The binder, an antibody Fv, covered a mostly helical patch near the N-terminus of a DNA-binding Xre family transcriptional regulator from an unclassified Paenibacillus. The patch also took in an adjoining loop that carries a tryptophan.

Target sequence: MLVWMLRQVMASRGIWSGAALARLLKEKAGYSLSAPSISALLSGQPRQMKAETLDALCTALECTPNDLWVFTPDSHIAEGGN

Starting heavy and light chains: VH: QVQLQESGPGLVKPSETLSLTCTVSGGSVSDSKYLWGWIRQPPGKGLEWIGSIDSEGWLLYNPSLKSRVTISVDTSKNQFSLKMNSMTAADTAVYYCARLQLYPPPFIRLGFSLYFDYWGQGTLVTVSS VL: QSALTQPPSVSGAPGQRVAISCTGSSAIIGPGQAVHWYQQLPRTAPKLLIYGSNKRPSGVPDRFSGSQSGTSASLVITGLQPEDEADYFCQSLDRFLLALVFGTGTKVTVL

Folding the sequences together gives this model.
């Protein structure tokens, strides 16, 4: 199972808003996303993503793709089921 | 200093929608440093987080309540609000609004937490025919 | 139901030391998480007592202290006072659900 961790990674960098993410993407990665696109990334796990968007997120948040999409084996389901 | 005050009806009929408002003074709901949250406490029982909203309308919800809950911000009135539909007797509780603050643990890669630094006084909501 | 477990009650005489445990899964208490504590005096709203596992906000006496180890956290009250009679709740964040979780609560009784 893949777990989308964007908001967790943002919070670890002191960022907790879509506007702050948009500013960081522009400042650090030279990448512009519309407010609806930012909102979509924050609302849930994307089904697909452009490579340049993933690159820009990793650049801006100083993280790796594995930090944004954590693979969790089914053992996490048993832990969450208690 | 930030102050929060809940307002809304104290009595709600079963199956109807609860609507509560929290008025913020001494601070701004638009401040991007904070989230704004709702917590409830059934009489004689523990605290249950309902959900939270940031300055841009981005939402966190308790998964067990998500289907019934809407949280919104009115920046012109410096308020945030809770709506909870399909109320039952089990929803009788004191409802609190509160401000959330980010805490990044030191020396931990990508760690963070959230805590409630200021609370409203609470308002009792009774669900009864 | 969320699994931050506290003892239902603890008691002590004035001047004594009491400790309150808070235990949960590694998703809730562990590396990258912090535990926060709230005091709820009778018929009042909760008030922040400890944040970041061991930090006191301004105005909280130094007889209150917190710690975290493994999947457990502890709140300690030394020099117990009659006004410390209250309910105490731990709180953390489930990192996978992005959900805030309160502990089951502990009533402190001063004898």
């Amino acid at each position: 199972m893949l777990v989308w961790m964007l908001r967790q990674v943002m919070a670890s960098r002191g960022i907790w808003s879509g506007a702050a993410l948009a500013r960081l993407l522009k400042e650090k990665a030279g990448y512009s996303l519309s407010a609806p696109s930012i909102s979509a990334l924050l609302s849930g796990q994307p089904r697909q993503m452009k490579a340049e968007t993933l690159d820009a997120l990793c650049t801006a948040l100083e993280c790796t793709p594995n930090d944004l999409w954590v693979f969790t084996p089914d053992s996490h389901i048993a832990e969450g089921g208690n | 200093q930030v102050q929060l005050q809940e307002s809304g009806p104290g009595l709600v009929k079963p199956s109807e929608t609860l609507s509560l408002t929290c008025t913020v003074s001494g601070g701004s709901v638009s401040d991007s440093k904070y989230l704004w949250g709702w917590i409830r406490q059934p009489p004689g029982k523990g605290l249950e987080w309902i959900g939270s909203i940031d300055s841009e309308g981005w939402l966190l919800y308790n998964p067990s309540l998500k289907s019934r809950v809407t949280i919104s911000v009115d920046t012109s009135k410096n308020q945030f609000s809770l709506k909870m539909n399909s109320m039952t007797a089990a929803d009788t509780a004191v409802y609190y609004c509160a401000r959330l603050q980010l805490y990044p643990p030191p020396f931990i890669r990508l760690g963070f937490s959230l805590y409630f630094d200021y609370w409203g006084q609470g308002t009792l909501v009774t669900v009864s025919s | 139901q969320s699994a931050l477990t506290q003892p239902p009650s603890v008691s002590g005489a004035p001047g004594q030391r009491v400790a309150i445990s808070c235990t949960g899964s590694s998703a809730i208490i562990g590396p990258g998480q912090a535990v926060h504590w709230y005091q709820q005096l009778p018929r009042t709203a909760p008030k922040l007592l400890i944040y970041g596992s061991n930090k006191r906000p301004s105005g909280v006496p130094d007889r209150f202290s917190g710690s975290q180890s493994g999947t457990s956290a502890s709140l300690v009250i030394t020099g117990l006072q009659p006004e410390d009679e209250a309910d105490y709740f731990c709180q953390s964040l489930d990192r996978f659900l992005l959900a805030l979780v309160f502990g089951t609560g502990t009533k402190v009784t001063v004898l």

All structures and binding effects here were computed, not measured. Numbering runs sequentially along each chain, without an antibody numbering scheme.

At the start, heavy L35, D54 and L114 packed on target W16, heavy F112 lay against target Q8, A11 and S12, and light CDR-L3 met the target's N-terminal stretch. A script chose the edits, applying each step to the incumbent, the best design so far.

## Step 1: heavy G111D and light F96Y

In terms of predicted binding, heavy G111D with light F96Y was neither a gain nor a loss. Heavy G111, in CDR-H3, had only grazed target S12, and the aspartate made no steady contact. Light F96, in CDR-L3, had packed on target V3, M5 and H76. Tyrosine kept V3 and M5, lost H76 and added a backbone hydrogen bond to target Q8. Keeping an aromatic ring plausibly preserved the greasy contact. The starting design remained the incumbent.

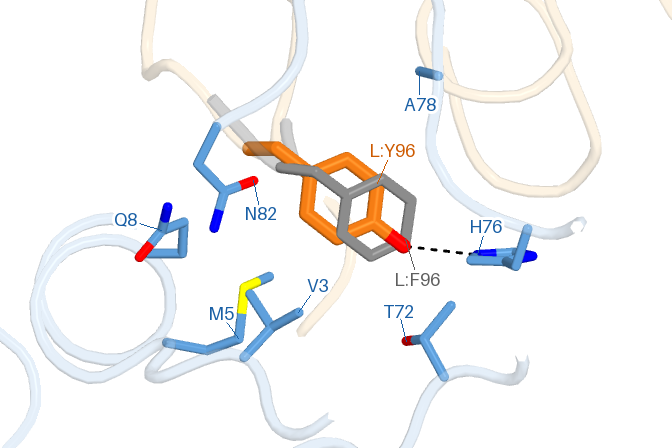
Light F96Y near target V3, M5, Q8 and H76, with the old side chain gray, the new one orange and target residues blue. Dashes in these pictures mark polar contacts in a single prediction; the description keeps to bonds found in a majority of the models.

## Step 2: heavy W58Y

Following heavy W58Y, the complex showed improved predicted binding. The tryptophan, in CDR-H2, had packed on target R7. Tyrosine held that contact and also reached target W16 and L42, so the smaller ring may have fitted more comfortably between them. The edit was carried forward.

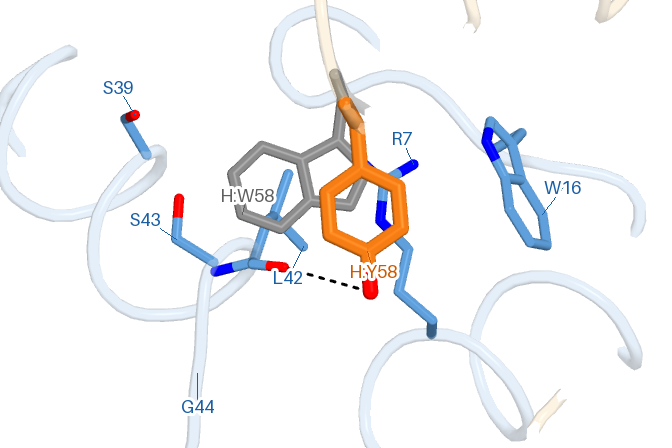
Heavy W58Y with target R7, W16 and L42.

## Step 3: heavy P106R

In this binder, heavy P106R sharply reduced predicted binding. The proline had no steady target contact, yet the arginine variant could not be docked with confidence, so lost contacts don't explain the result. Proline restricts the backbone and may have helped hold the long CDR-H3 in shape. The edit was dropped.

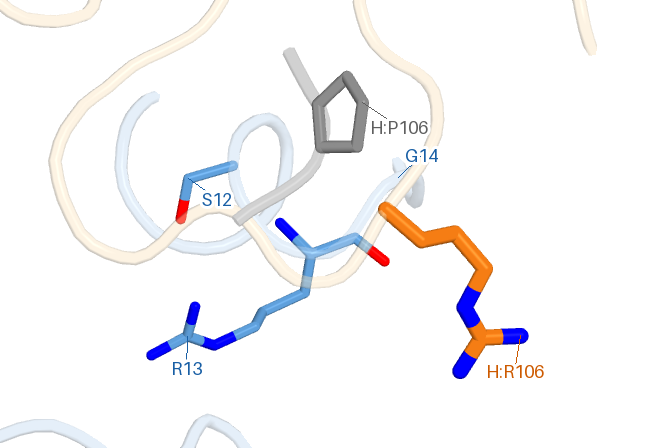
Heavy P106R laid onto the earlier design's pose, near target S12, R13 and G14.

## Step 4: heavy L110V

The thing to know about heavy L110V is that it greatly weakened the modelled interaction. In the incumbent, this CDR-H3 leucine packed on target V9 and D67. With valine, no reliable pose emerged. Valine is also hydrophobic, but it is shorter and branches next to the backbone, which suggests that reach and shape mattered here. Leucine stayed.

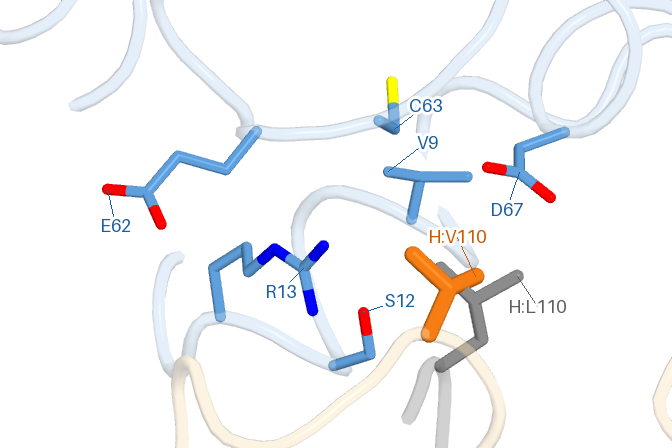
Heavy L110V with target V9, S12, R13 and D67.

## Step 5: heavy L60G and L110R

What heavy L60G and L110R did, basically, was cut predicted binding heavily. Heavy L60, in CDR-H2, had rested on target W16, and heavy L110 on target V9 and D67. The variant had no dependable pose. Glycine removed a hydrophobic partner for the tryptophan, while arginine put a long, charged chain where leucine had fitted. Either could have been responsible, and neither was kept.

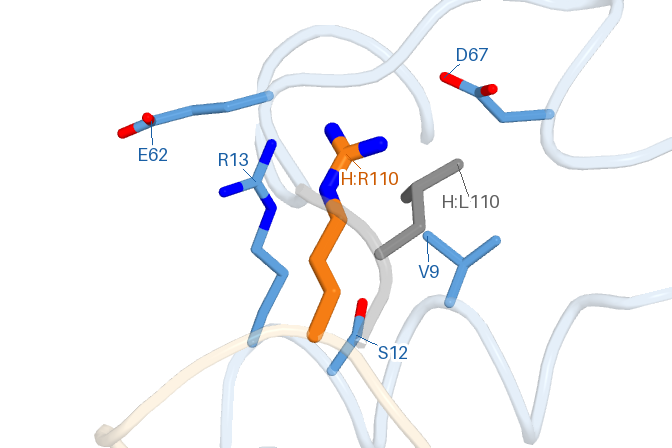
Heavy L110R with target V9, S12, R13 and D67.

## Step 6: heavy L59E and P104R

The variant with heavy L59E and P104R was predicted to gain affinity. Heavy position 59, in CDR-H2, had no steady contact before or after. Heavy P104, in CDR-H3, had packed on target S12. Arginine hydrogen-bonded to the S12 backbone and packed along S12, R13 and G14. Meanwhile heavy Y58 traded target W16 for S39.

Backbone carbonyls at the end of a helix are good partners for a positive side chain, making arginine the more obvious explanation, but the edits were not separated. Both joined the incumbent.

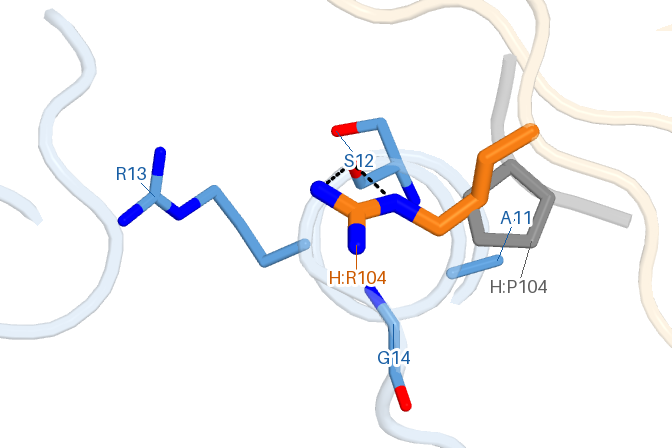
Heavy P104R with target A11, S12, R13 and G14.

## Step 7: heavy G111L

For predicted binding, heavy G111L was a large setback. Glycine had just brushed target S12, and leucine found no steady contact, which explains little. A bulky hydrophobic group may have disturbed the loop between heavy L110 and F112. A strict need for glycine seems less likely, since aspartate was tolerated alongside the light chain edit in step 1. The incumbent stood.

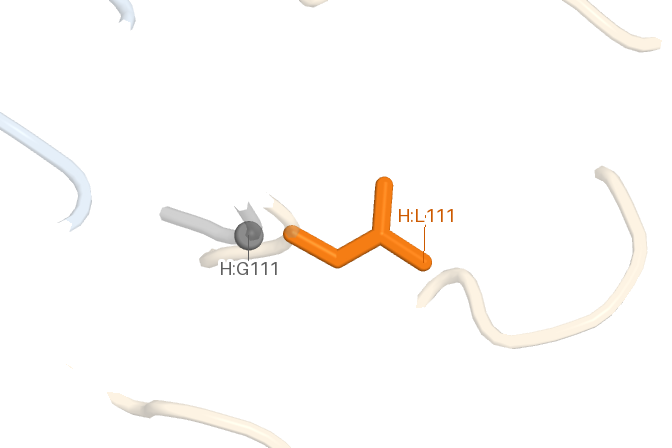
Heavy G111L, with no target residue close enough to be drawn.

## Step 8: heavy Y58G

After heavy Y58G, the complex showed greatly improved predicted binding. Tyrosine had packed on target R7, S39 and L42, whereas glycine only skimmed target W16 and S17. The pose shifted. Heavy E56 gave up its packing on target S17 and its hydrogen bonds to the backbone of G18 and A19, and formed a salt bridge with target R23. Heavy E59 gained a backbone hydrogen bond to target R7, and light F96 gained one to target Q8.

Tryptophan, tyrosine and glycine had now done progressively better at heavy 58. The rings made contacts of their own, but probably kept the rest of the binder from a better seating. Glycine's flexible backbone may also have helped. This became the incumbent.

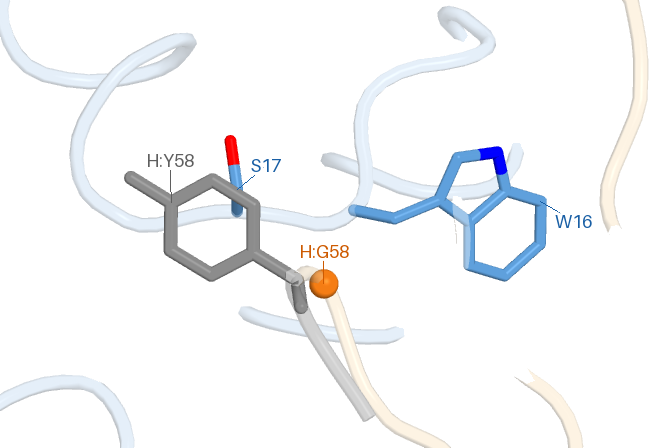
Heavy Y58G near target W16 and S17, with the old binder laid onto the new pose.

## Step 9: heavy G58W and R104P

Here, heavy G58W with R104P strongly reduced predicted binding. Tryptophan packed on target R7 and W16, while proline lost the hydrogen bond to the target S12 backbone and made no steady contact.

The pose moved again. Heavy E56 returned to target S17 and G18, and heavy D54 hydrogen-bonded to target W16. Gone were the salt bridge to target R23, the heavy E59 bond to target R7 and the heavy F112 packing on target S12. This looked much like step 8 in reverse, though the proline may have shared the blame. Both edits were discarded.

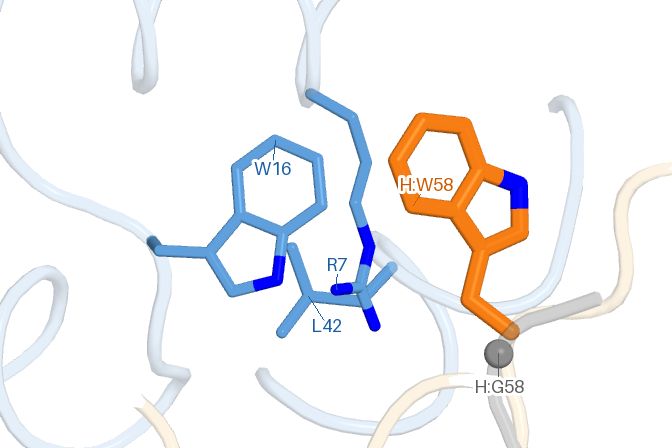
Heavy G58W with target R7, W16 and L42, with the old binder laid onto the new pose.

## Step 10: heavy G58W and L110G

The main point about heavy G58W with L110G is that it severely weakened the predicted interaction. Heavy G58 had lightly touched target W16 and S17, and heavy L110 had packed on target S12 and D67. The variant could not be placed confidently. Added bulk in CDR-H2 and lost packing in CDR-H3 were both plausible causes, and the incumbent was unchanged.

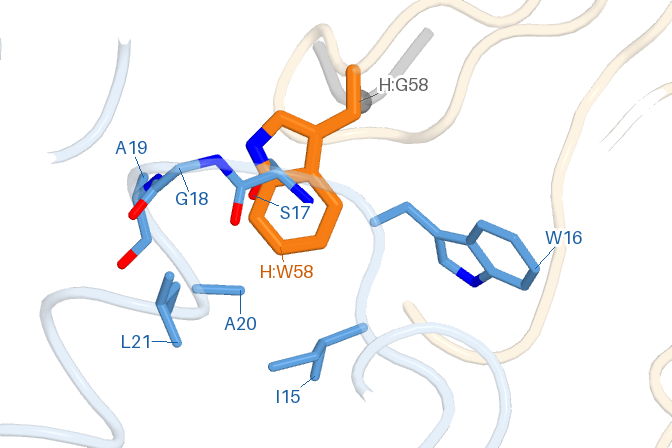
Heavy G58W laid onto the earlier design's pose, near target W16, S17, G18 and A19.

## Step 11: heavy D54A and E59G

Heavy D54A with E59G, put simply, lowered predicted binding. Alanine still packed on target W16, as aspartate had, and glycine kept the backbone hydrogen bond to target R7. The contacts therefore don't account for the loss. Removing these CDR-H2 acids may have weakened attraction to an arginine-rich surface or loosened the loop. Neither edit was retained.

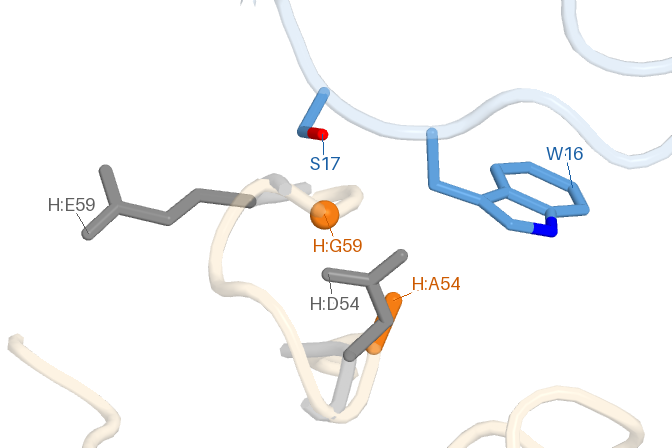
Heavy E59G and D54A near target W16 and S17.

## Step 12: heavy L110I

The heavy L110I variant was expected to lose affinity. Leucine had packed on target S12 and D67, and isoleucine packed on V9 and D67. Heavy R109 gained a backbone hydrogen bond to target R13 and heavy F112 reached target W16, but these did not compensate. Isoleucine has leucine's size and valine's branching near the backbone, so shape again seemed to matter. Leucine was kept.

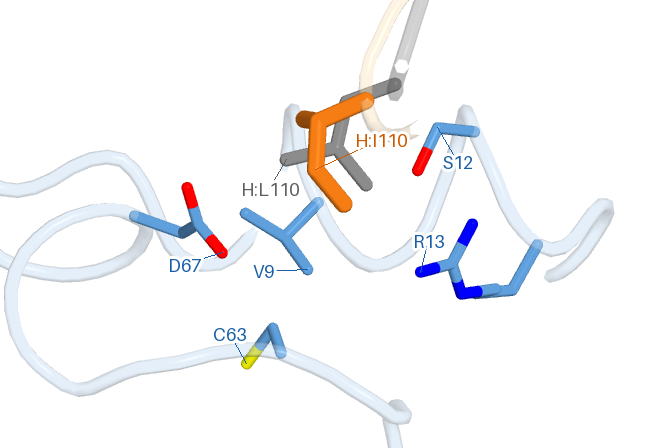
Heavy L110I with target V9, S12, R13 and D67.

## Step 13: light R95K

As far as predicted binding went, light R95K was about level with the incumbent. Both residues made a backbone hydrogen bond from CDR-L3 to target Q8. A main-chain contact can survive a side-chain swap, particularly one that keeps the charge. The incumbent kept its arginine.

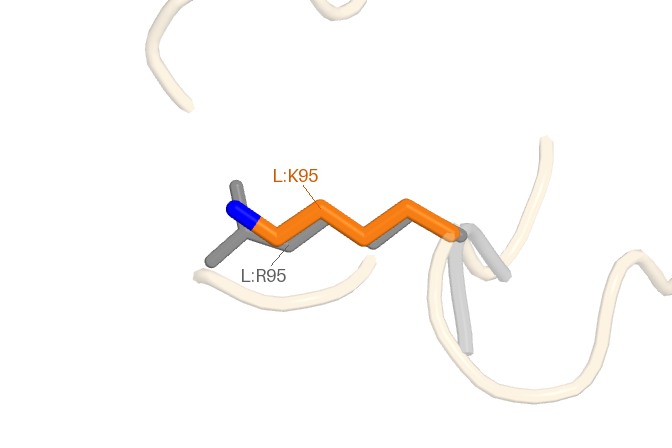
Light R95K, with no target residue close enough to be drawn.

## Step 14: heavy E59G and R104P

Following heavy E59G and R104P, the complex showed impaired predicted binding. Heavy 59 exchanged its backbone hydrogen bond to target R7 for one with the target W16 backbone, and proline at heavy 104 lost the bond to target S12.

CDR-H3 contacts changed too. Heavy P106 and F107 settled on target R13, with F107 also touching target E62, while heavy R109 lost its salt bridge to target D67 and heavy L110 left target S12. Heavy R104 may have been anchoring the loop, but the effect of E59G could not be separated out. Both edits were dropped.

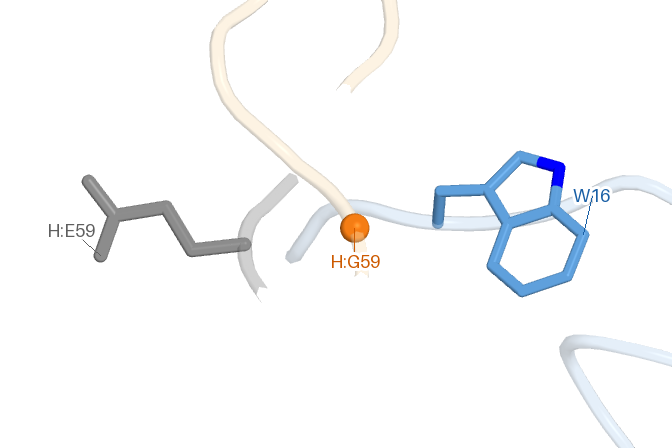
Heavy E59G beside target W16.

## Step 15: heavy R104K

In this binder, heavy R104K left predicted binding essentially unaltered. Lysine kept the hydrogen bond to the target S12 backbone, and heavy L110 picked up target V9. A long, positive hydrogen-bond donor appeared sufficient, with no special need for arginine. The incumbent stayed as it was.

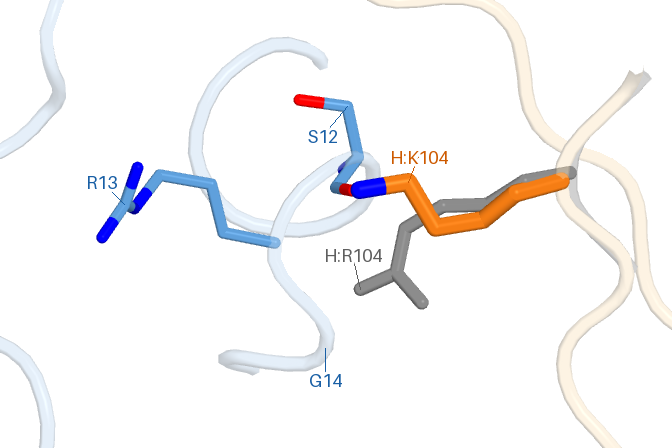
Heavy R104K with target S12, R13 and G14.

## What the predictions favor

The best design came from step 8 and carried heavy W58G, L59E and P104R, with the light chain unchanged. It was predicted to bind far better than the start, with a confidently modelled interface.

Final heavy and light chains: VH: QVQLQESGPGLVKPSETLSLTCTVSGGSVSDSKYLWGWIRQPPGKGLEWIGSIDSEGGELYNPSLKSRVTISVDTSKNQFSLKMNSMTAADTAVYYCARLQLYRPPFIRLGFSLYFDYWGQGTLVTVSS VL: QSALTQPPSVSGAPGQRVAISCTGSSAIIGPGQAVHWYQQLPRTAPKLLIYGSNKRPSGVPDRFSGSQSGTSASLVITGLQPEDEADYFCQSLDRFLLALVFGTGTKVTVL

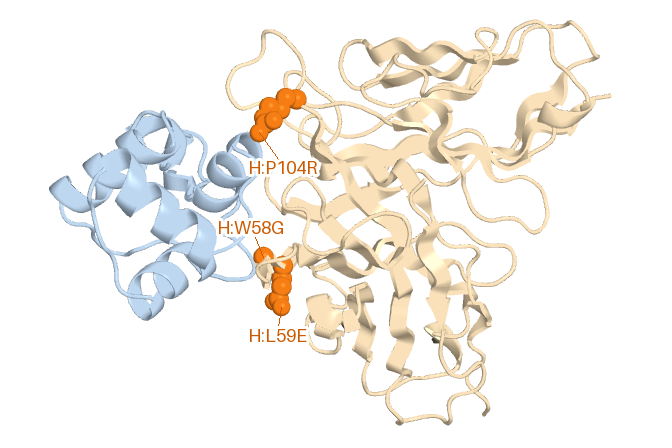
The final complex, with the target pale blue, the binder pale orange and side chains that differ from the start as orange spheres.

The predictions favored surrounding target W16 with heavy L35, D54, L60 and L114, and laying the aromatic heavy F112 along target Q8, A11 and S12. Charges complemented this packing, with heavy E56 facing target R23 and heavy R109 facing target D67. Light R95, F96 and L98 covered target M5, R7 and Q8, partly through backbone bonds, and lysine served equally well at light 95. Most of these roles rested on modelled contacts without an isolated edit.

The clearest preferences were glycine at heavy 58 and leucine at heavy 110. Arginine or lysine suited heavy 104, within reach of the target S12 backbone. Heavy D54 and E59 looked worth keeping, though they were only changed in combinations. The predictions argued against a large ring at heavy 58, valine or isoleucine at heavy 110, arginine in place of heavy P106 and leucine at heavy 111, even though those last positions made little or no contact with the target.